The target is a DUF2795 domain-containing protein.

Target sequence: MGRNVHLNDIEPVLEELDYPISRDAVADQCDDVTLVLADGEENLGDLVAESGGDEFSSMDDLESEVFNLLPRHAVGEPYQSEGEG

Starting binder sequence: ELTVEELLRQLERADSIAEGKRITRRIVAAIKAEAGESEEFYNNLYSQLMIEFLIRLQARRRRRAAQ

Predicted complex (target, then binder):
């Protein structure tokens, strides 16, 4: 089952990582973390794997990217992977 | 003194994730001071407010990038 973490408790999870850290390393190390949201769940490692960046300089940097990625999964459309601008 | 209603209006206009986090924490704290709800209630409230804020922030940023 791994770790279930509420969004307002994400900071300790990100704080345990060693910065700077690559996107792939975050995705791998957070593969067991499930973000529990009001309307569903997201795997944190899978979410970060969608990032366009190569690495994160600090936990604030990573947290901001996580928050930027969350609305893509809250949209009511089945798929958004077709490369529209 | 800011009411929850005023904080919600500020959240609607917040232009950064850091600002949104600060305002959302203040909203949750203000509600918690008046209500005796479970910890789960406040966790859900935080995430709901943040997701709604992030959707609006991204929509504003997309409009600016498209101009």
């Amino acid at each position: 089952m791994g770790r279930n973490v509420h969004l307002n408790d994400i900071e300790p999870v990100l704080e345990e990582l060693d910065y700077p850290i690559s996107r792939d390393a975050v995705a791998d190390q957070c593969d067991d973390v499930t973000l529990v949201l009001a309307d569903g769940e997201e795997n944190l490692g899978d979410l970060v794997a969608e990032s366009g960046g190569d690495e994160f300089s600090s936990m604030d940097d990573l947290e901001s990217e996580v928050f930027n990625l969350l609305p893509r999964h809250a949209v009511g459309e089945p798929y958004q992977s077709e490369g529209e601008g | 003194e800011l009411t929850v209603e005023e904080l919600l209006r500020q959240l609607e206009r917040a232009d950064s994730i850091a600002e949104g986090k600060r305002i959302t924490r203040r909203i949750v704290a203000a509600i918690k001071a008046e209500a005796g709800e479970s910890e789960e209630f406040y966790n859900n409230l935080y995430s709901q407010l943040m997701i709604e804020f992030l959707i609006r922030l991204q929509a504003r940023r997309r409009r600016r990038a498209a101009q």

Every structure and binding effect described here is predicted by computation rather than measured.

The first candidate is Leu54Val, a probable improvement in predicted binding. Position 54 lies on the binder's third helix, where leucine rests against the target's Phe67 and Pro71. Valine touches the same residues with one carbon fewer, so the contacts alone do not explain the gain. Perhaps a compact, branched side chain fits more easily against these rings. This candidate becomes the parent sequence, the design on which further substitutions are made.

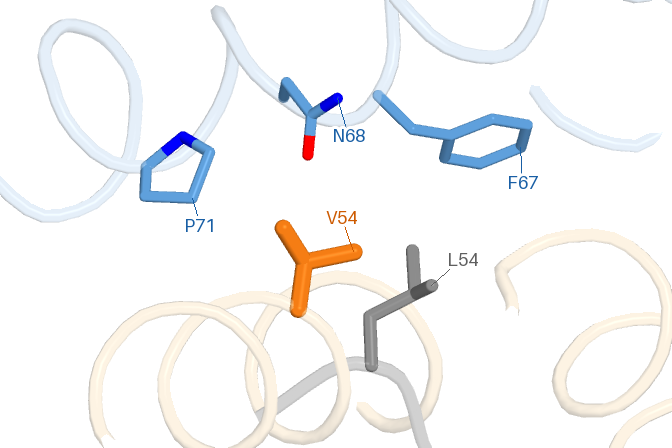
Leu54Val beside target Phe67, Asn68 and Pro71, with the old side chain in gray, the new one in orange and the target's residues in blue. Throughout, dashed lines are the polar contacts of just the one model drawn; the text goes by what most predictions agree on, which may be fewer bonds.

If you make Gln10Leu + Asn44Asp + Ile55Pro in this binder, predicted binding goes down sharply. Position 10, on the first helix, has no lasting contact with the target, and position 44 stays against target Ala38. At position 55, isoleucine leans on target Pro71, whereas proline hardly reaches it. The binder shifts, its Val54 loses Pro71, and its Gln58 loses a hydrogen bond to the backbone of target Asn68. Proline lacks the amide hydrogen that a helix relies on, making it the main suspect. The parent sequence is unchanged.

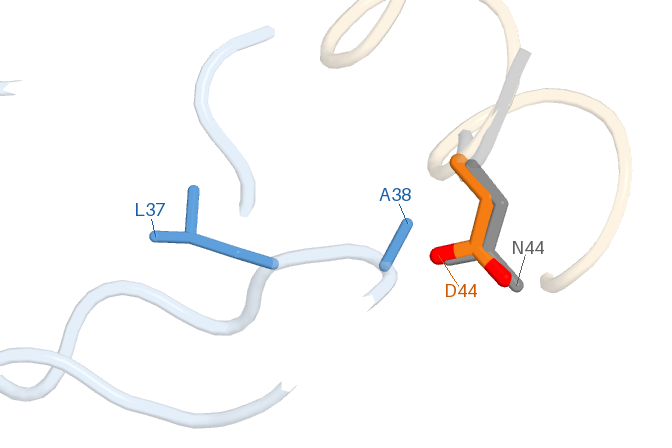
The Asn44Asp substitution, with target Leu37 and Ala38.

With Glu34Gln + Ala35Thr + Arg63Ala, the binder is expected to bind about as tightly as before. These positions lie on the second helix, the following loop and the third helix. None engages the target steadily before or after, which probably explains the indifference. The substitutions are not kept.

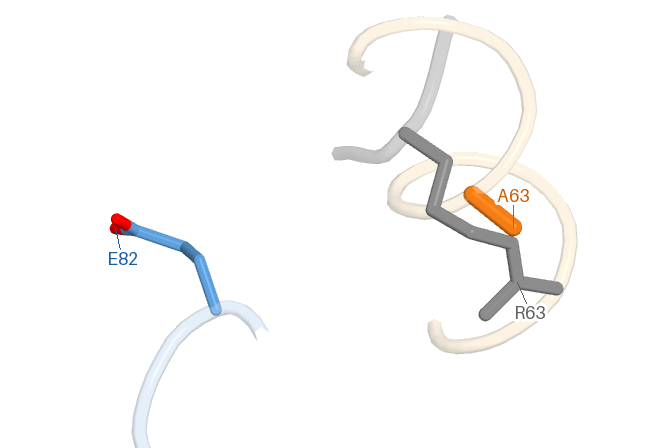
The Arg63Ala substitution, with target Glu82.

Asn44Asp alone is a probable wash for predicted binding. Aspartate is nearly the same shape as asparagine and meets target Ala38 in the same way, while binder Ile51 picks up a contact with target Leu70. The substitution is not kept, but it suggests that the earlier large loss arose from its companions, most plausibly the proline.

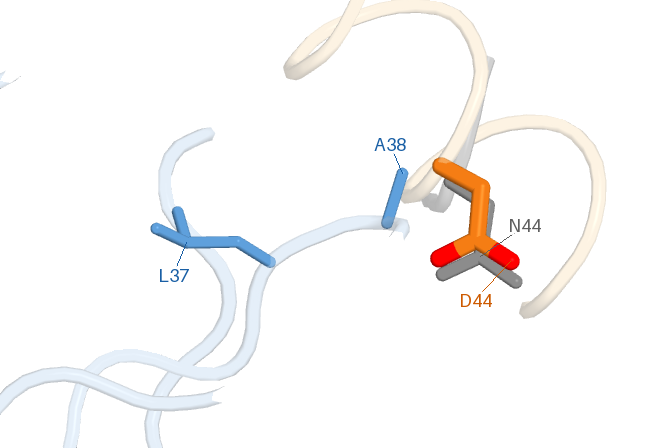
Asn44Asp next to target Leu37 and Ala38.

If you make Lys21Arg, predicted binding to the target goes down. On the binder's second helix, Lys21 forms salt bridges with target Glu11 and Glu63 and lies along Glu63. Arginine preserves all of this and also touches target Phe67, so the contacts offer no clear reason for the loss. Its broader charged group may suit the site less well. Lysine stays.

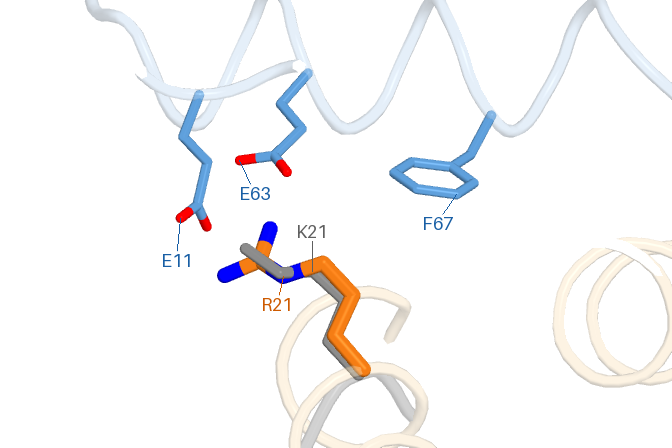
Lys21Arg among target Glu11, Glu63 and Phe67.

With Asn43Leu, the binder is expected to hold on about as tightly. Early in the third helix, Asn43 hydrogen-bonds to target His6 and Asn8. Leucine still sits against His6, but its side chain cannot form those bonds. Meanwhile binder Arg25 gains a hydrogen bond to Asn8, which may compensate. The parent sequence keeps asparagine.

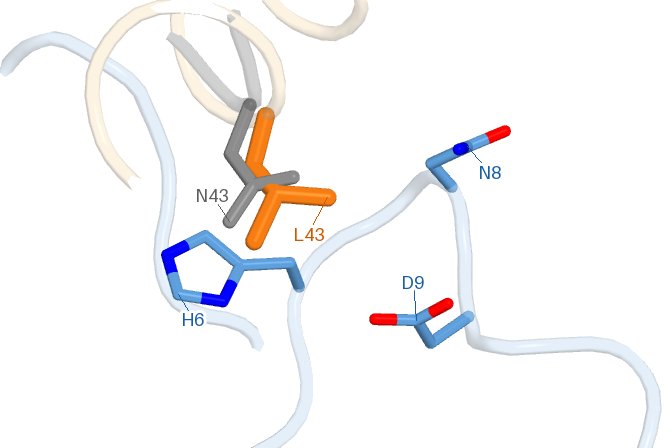
Asn43Leu near target His6, Asn8 and Asp9.

Ala18Gln is a probable improvement in modelled binding. Alanine at this second-helix position makes no steady contact. Glutamine reaches target Asp60, rests against it and hydrogen-bonds to its backbone, and also bonds to target Glu63 and Ser64. A neutral amide can both donate and accept hydrogen bonds, which plausibly suits a polar, acidic patch. Gln18 joins Val54 in the parent sequence.

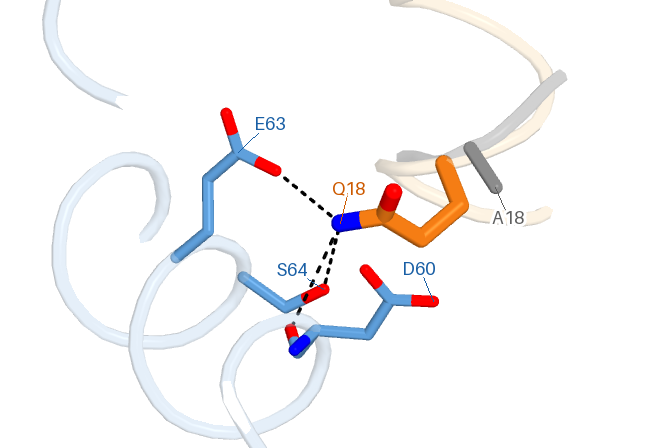
Ala18Gln with target Asp60, Glu63 and Ser64.

Make Gln18Asn + Arg25His + Tyr46Trp, and computed binding goes down. Asparagine, one methylene shorter than glutamine, only grazes target Asp60 and loses the hydrogen bonds at position 18. Histidine gives up the salt bridge from Arg25 to target Glu11 and its hydrogen bonds to target Asn8. On the third helix, tryptophan covers target Leu7, Asn8 and Phe67 as tyrosine does. The missing polar contacts are the likely cost, though their shares cannot be separated. The candidate is dropped.

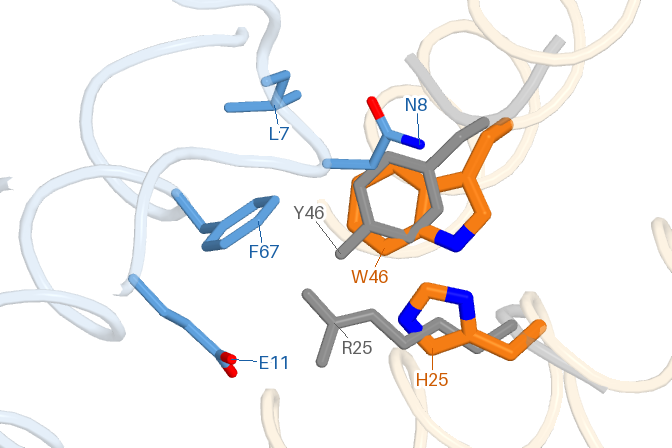
Tyr46Trp and Arg25His with target Leu7, Asn8, Glu11 and Phe67.

With Ile17Gln + Arg25Asn + Tyr46Trp, the binder is expected to bind far less tightly. No reliable arrangement of the complex emerges, so the new contacts are unknown. In the parent sequence, Ile17 on the second helix lies against target Ser64, Phe67 and Asn68, and Arg25 pairs with target Glu11. Removing a hydrophobic support and a positive charge together may be too much, and tryptophan could also contribute. None is carried forward.

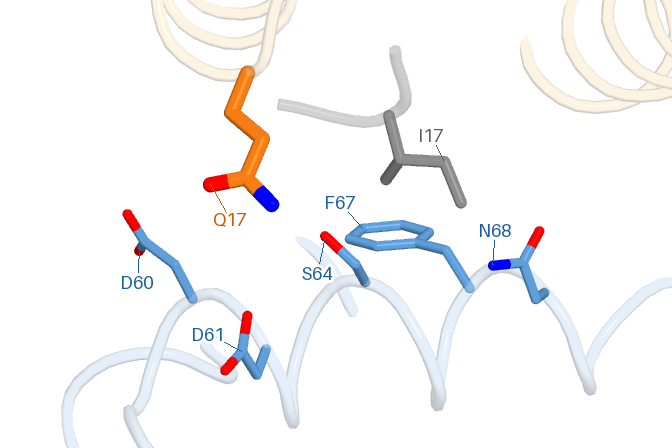
Ile17Gln laid onto the parent sequence's pose, with target Asp60, Asp61, Ser64, Phe67 and Asn68.

Gln18Tyr + Asn43Ile + Arg62Tyr is a probable impairment of predicted binding, and a large one. Tyrosine at 18 keeps none of glutamine's contacts with target Asp60, Glu63 and Ser64. Isoleucine at 43 still touches target His6, and position 62 stays out of contact. The binder also moves, and its Gln48 leaves target Ala38. Losing the glutamine's network is a reasonable explanation, although this candidate does not isolate it. The parent sequence stands.

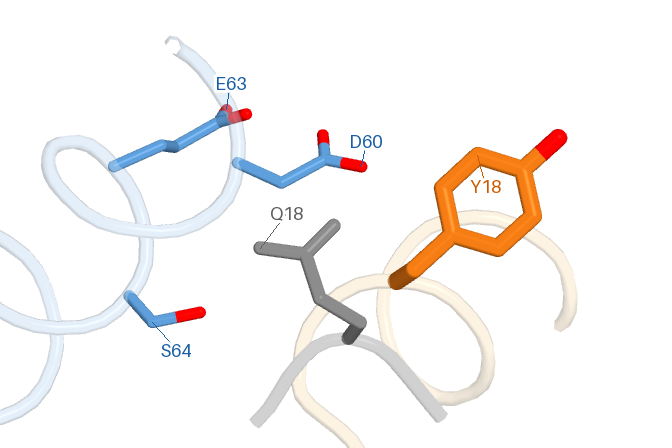
The Gln18Tyr substitution, with target Asp60, Glu63 and Ser64.

If you make Ile17Trp, modelled binding falls steeply. Tryptophan retains target Ser64 and Phe67, gives up Asn68, and spreads onto Asp60 and Glu63, hydrogen-bonding to the latter. But the binder changes position: its Gln18 trades a bond to Glu63 for one to Asp60, its Val54 slides from target Pro71 to Asn68, and its Gln48 loses target Ala38. The bulky ring seems to gain local contacts at the expense of the overall fit, and isoleucine stays.

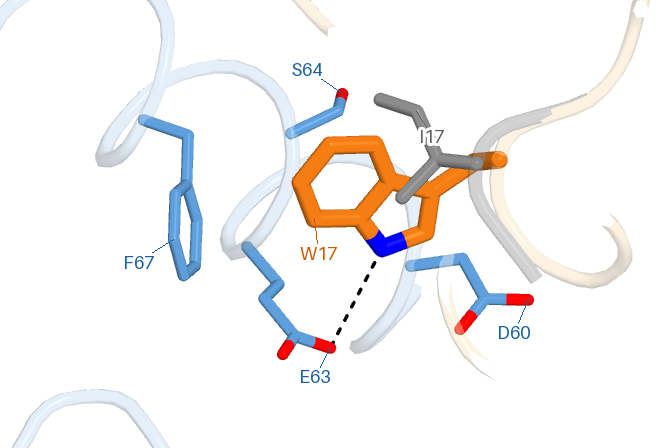
Ile17Trp with target Asp60, Glu63, Ser64 and Phe67, the old binder laid onto the new pose.

With Gln18Ala + Ile27Leu + Val54Leu, the binder is expected to bind less tightly. Alanine forfeits the hydrogen bonds at position 18, position 27 has no steady contact either way, and leucine at 54 still meets target Phe67 and Pro71. As the binder resettles, its Ser47 gains a bond to the backbone of target Ala38, while its Gln58 loses one to target Asn68. Undoing both earlier gains probably accounts for the result, and the candidate is set aside.

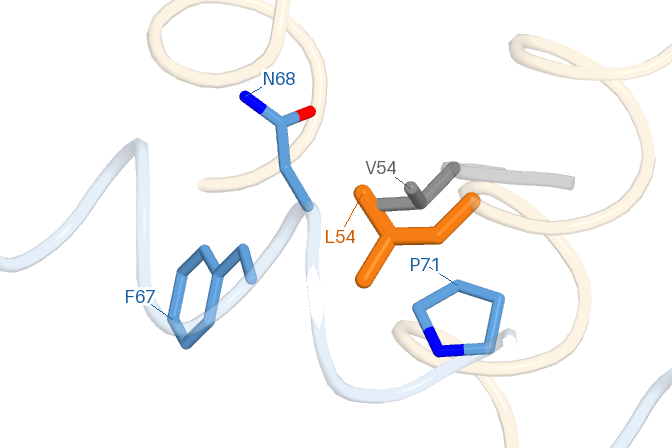
The Val54Leu substitution, with target Phe67, Asn68 and Pro71.

Tyr46Ser is a probable impairment of computed binding. The tyrosine ring spans target Leu7, Asn8 and Phe67, while serine reaches only Asn8. Hydrogen bonds also disappear from binder Arg25 to the Asn8 backbone and from binder Gln58 to target Asn68. This site appears to need a side chain large enough to cover the nonpolar surface of Leu7 and Phe67. Tyrosine is retained.

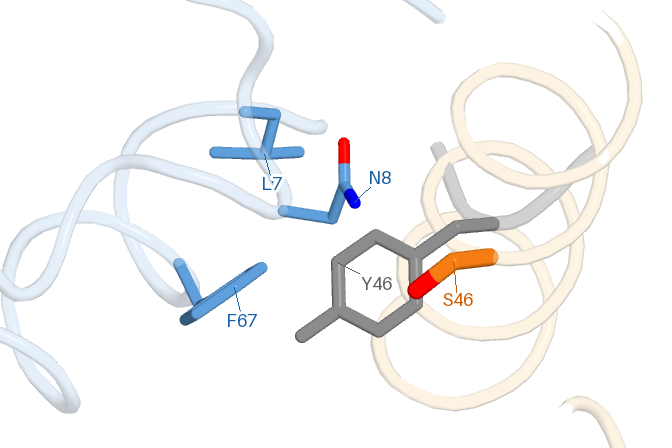
Tyr46Ser beside target Leu7, Asn8 and Phe67.

If you make Lys21Tyr, predicted binding goes far down. Tyrosine hydrogen-bonds to target Asp60 and Glu63 and lies against Glu63 and Phe67, but lysine's salt bridges to Glu11 and Glu63 are gone. Binder Gln18 also loses its bond to Glu63. Given the milder loss with arginine, we can infer that positive charge matters here and that lysine delivers it in a better shape. Lys21 remains.

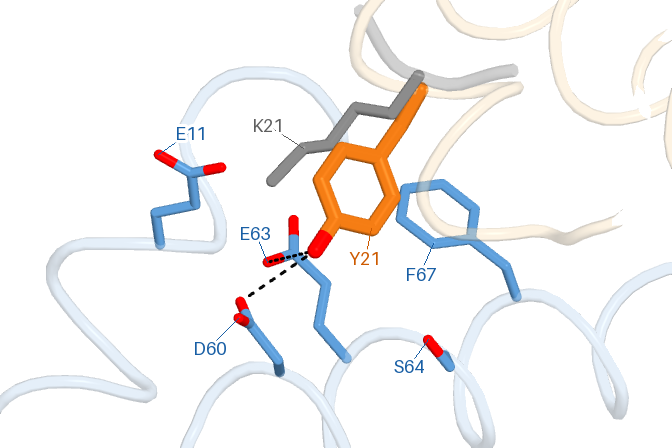
Lys21Tyr among target Glu11, Asp60, Glu63, Ser64 and Phe67.

With Arg25Lys + Lys32Arg + Gln48Ile, the binder is expected to bind more tightly. On the second helix, lysine at 25 keeps the salt bridge to target Glu11 but drops the hydrogen bonds to target Asn8, and position 32 remains out of contact. On the third helix, isoleucine replaces glutamine against target Ala38. A nonpolar neighbor may suit that methyl group better, but the contacts do not settle which substitution helps. All three enter the parent sequence.

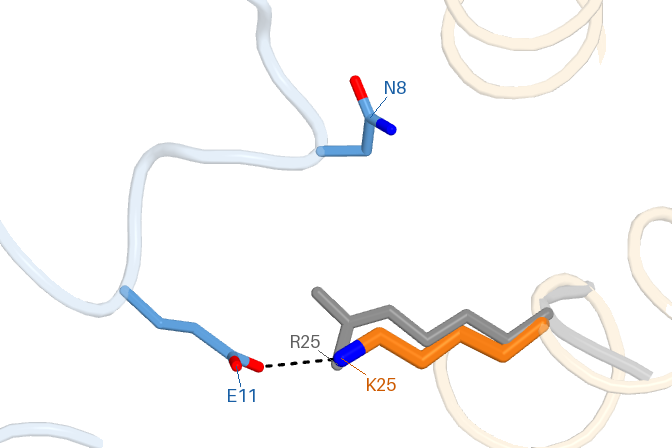
The Arg25Lys substitution, with target Asn8 and Glu11.

Gln18Arg + Gln58Arg + Arg64Ala is predicted to impair binding severely. Arginine at 18 merely brushes target Asp60, so an opposite charge does not by itself replace glutamine's hydrogen bonds. On the third helix, Gln58 bonds to target Asn68, including its backbone, whereas arginine there brings a positive charge close to target Arg72. Binder position 64 has no steady contact, and binder Ile17 loses Asn68. Lost bonds and repulsion may both contribute, and the parent sequence is unchanged.

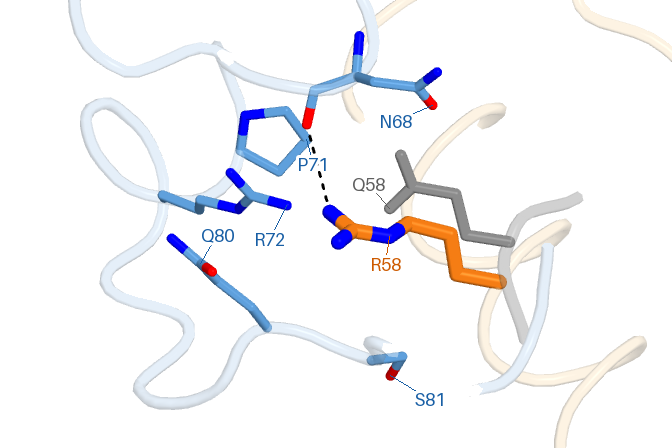
The Gln58Arg substitution, with target Asn68, Pro71, Arg72, Gln80 and Ser81.

Make Met50Phe in this binder, and expected binding drops a long way. Both side chains contact target Phe67 from the third helix. With phenylalanine, however, binder Tyr46 and Val54 lose touch with Phe67, even as binder Ile51 gains target Leu7. Flexible methionine probably leaves room for its neighbors around the target's ring, while a rigid ring crowds them out. Methionine stays.

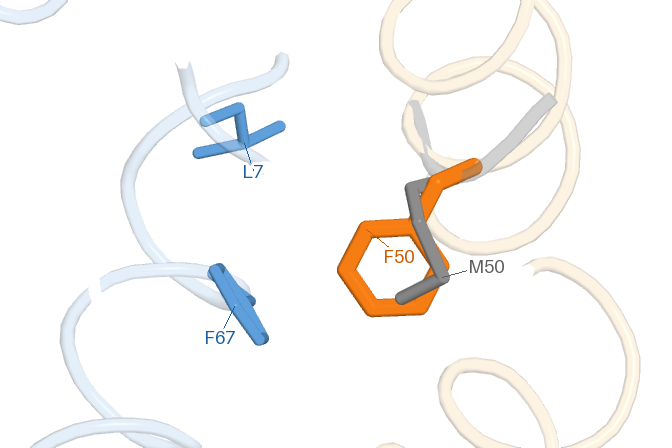
Met50Phe next to target Leu7 and Phe67.

With Gln18Glu + Asn43Asp + Asn44Glu, the binder is expected to bind less tightly. Glutamate at 18 loses the hydrogen bonds and puts a negative charge by target Asp60. Aspartate at 43 still touches target His6, but no longer bonds to His6 or Asn8 and sits near target Asp9. Position 44 remains against target Ala38. Placing acids beside acids is the likely problem, and these substitutions are discarded.

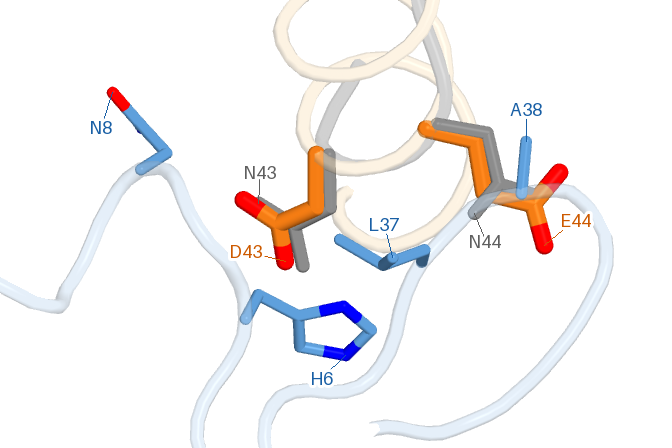
Asn43Asp and Asn44Glu with target His6, Asn8, Leu37 and Ala38.

Phe53Tyr is a probable wash for modelled binding. Neither ring at this third-helix position makes lasting contact with the target, so the added hydroxyl presumably has little to offer. Binder Tyr46 loses its contact with target Phe67, without evident cost in this case. The substitution is not adopted.

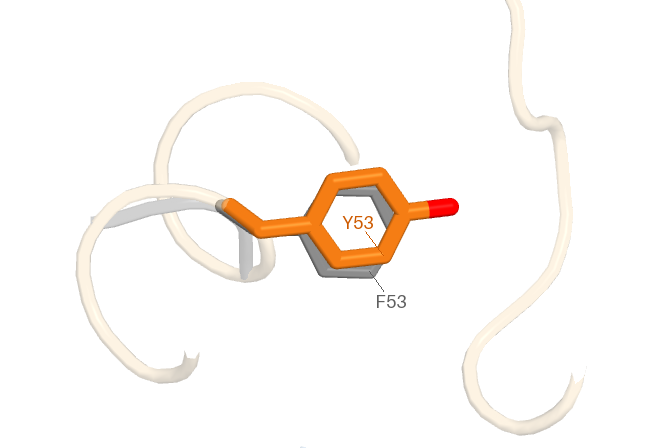
Phe53Tyr, with no target residue close enough to be drawn.

The best design overall carries Ala18Gln + Arg25Lys + Lys32Arg + Gln48Ile + Leu54Val. It is predicted to bind far better than the starting binder, and its interface is modelled with confidence.

Final binder sequence: ELTVEELLRQLERADSIQEGKRITKRIVAAIRAEAGESEEFYNNLYSILMIEFVIRLQARRRRRAAQ

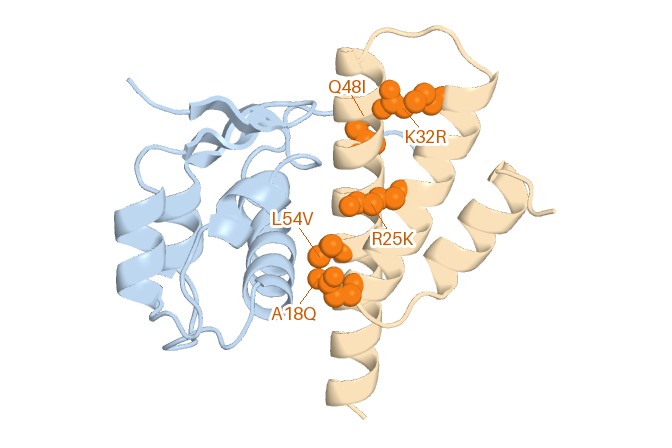
The whole final complex, with the target in pale blue, the binder in pale orange and the side chains that differ from the start as orange spheres.

Against this target, the predictions favor a closely fitted hydrophobic group around target Phe67, supplied by binder Ile17, Tyr46, Met50 and Val54. They prefer a moderate aliphatic side chain at 17, a broad ring at 46, a flexible chain at 50 and a small branched one at 54. Binder Ile48, Ile51 and Ile55 extend this surface to target Ala38, Leu37 and Pro71, respectively.

Around that center, they favor polar groups of matching reach and charge: glutamine at binder position 18 for target Asp60, Glu63 and Ser64, lysine at 21 for Glu11 and Glu63, and a positive residue at 25 for Glu11. Binder Gln58 bonds to target Asn68, while binder positions 43 and 44 tolerate some change. The predictions disfavor aromatic bulk at 17, 21 and 50 and a small side chain at 46. On the less direct evidence of combined substitutions, they also disfavor proline within the third helix, acids facing target Asp9 or Asp60, and a positive charge facing target Arg72.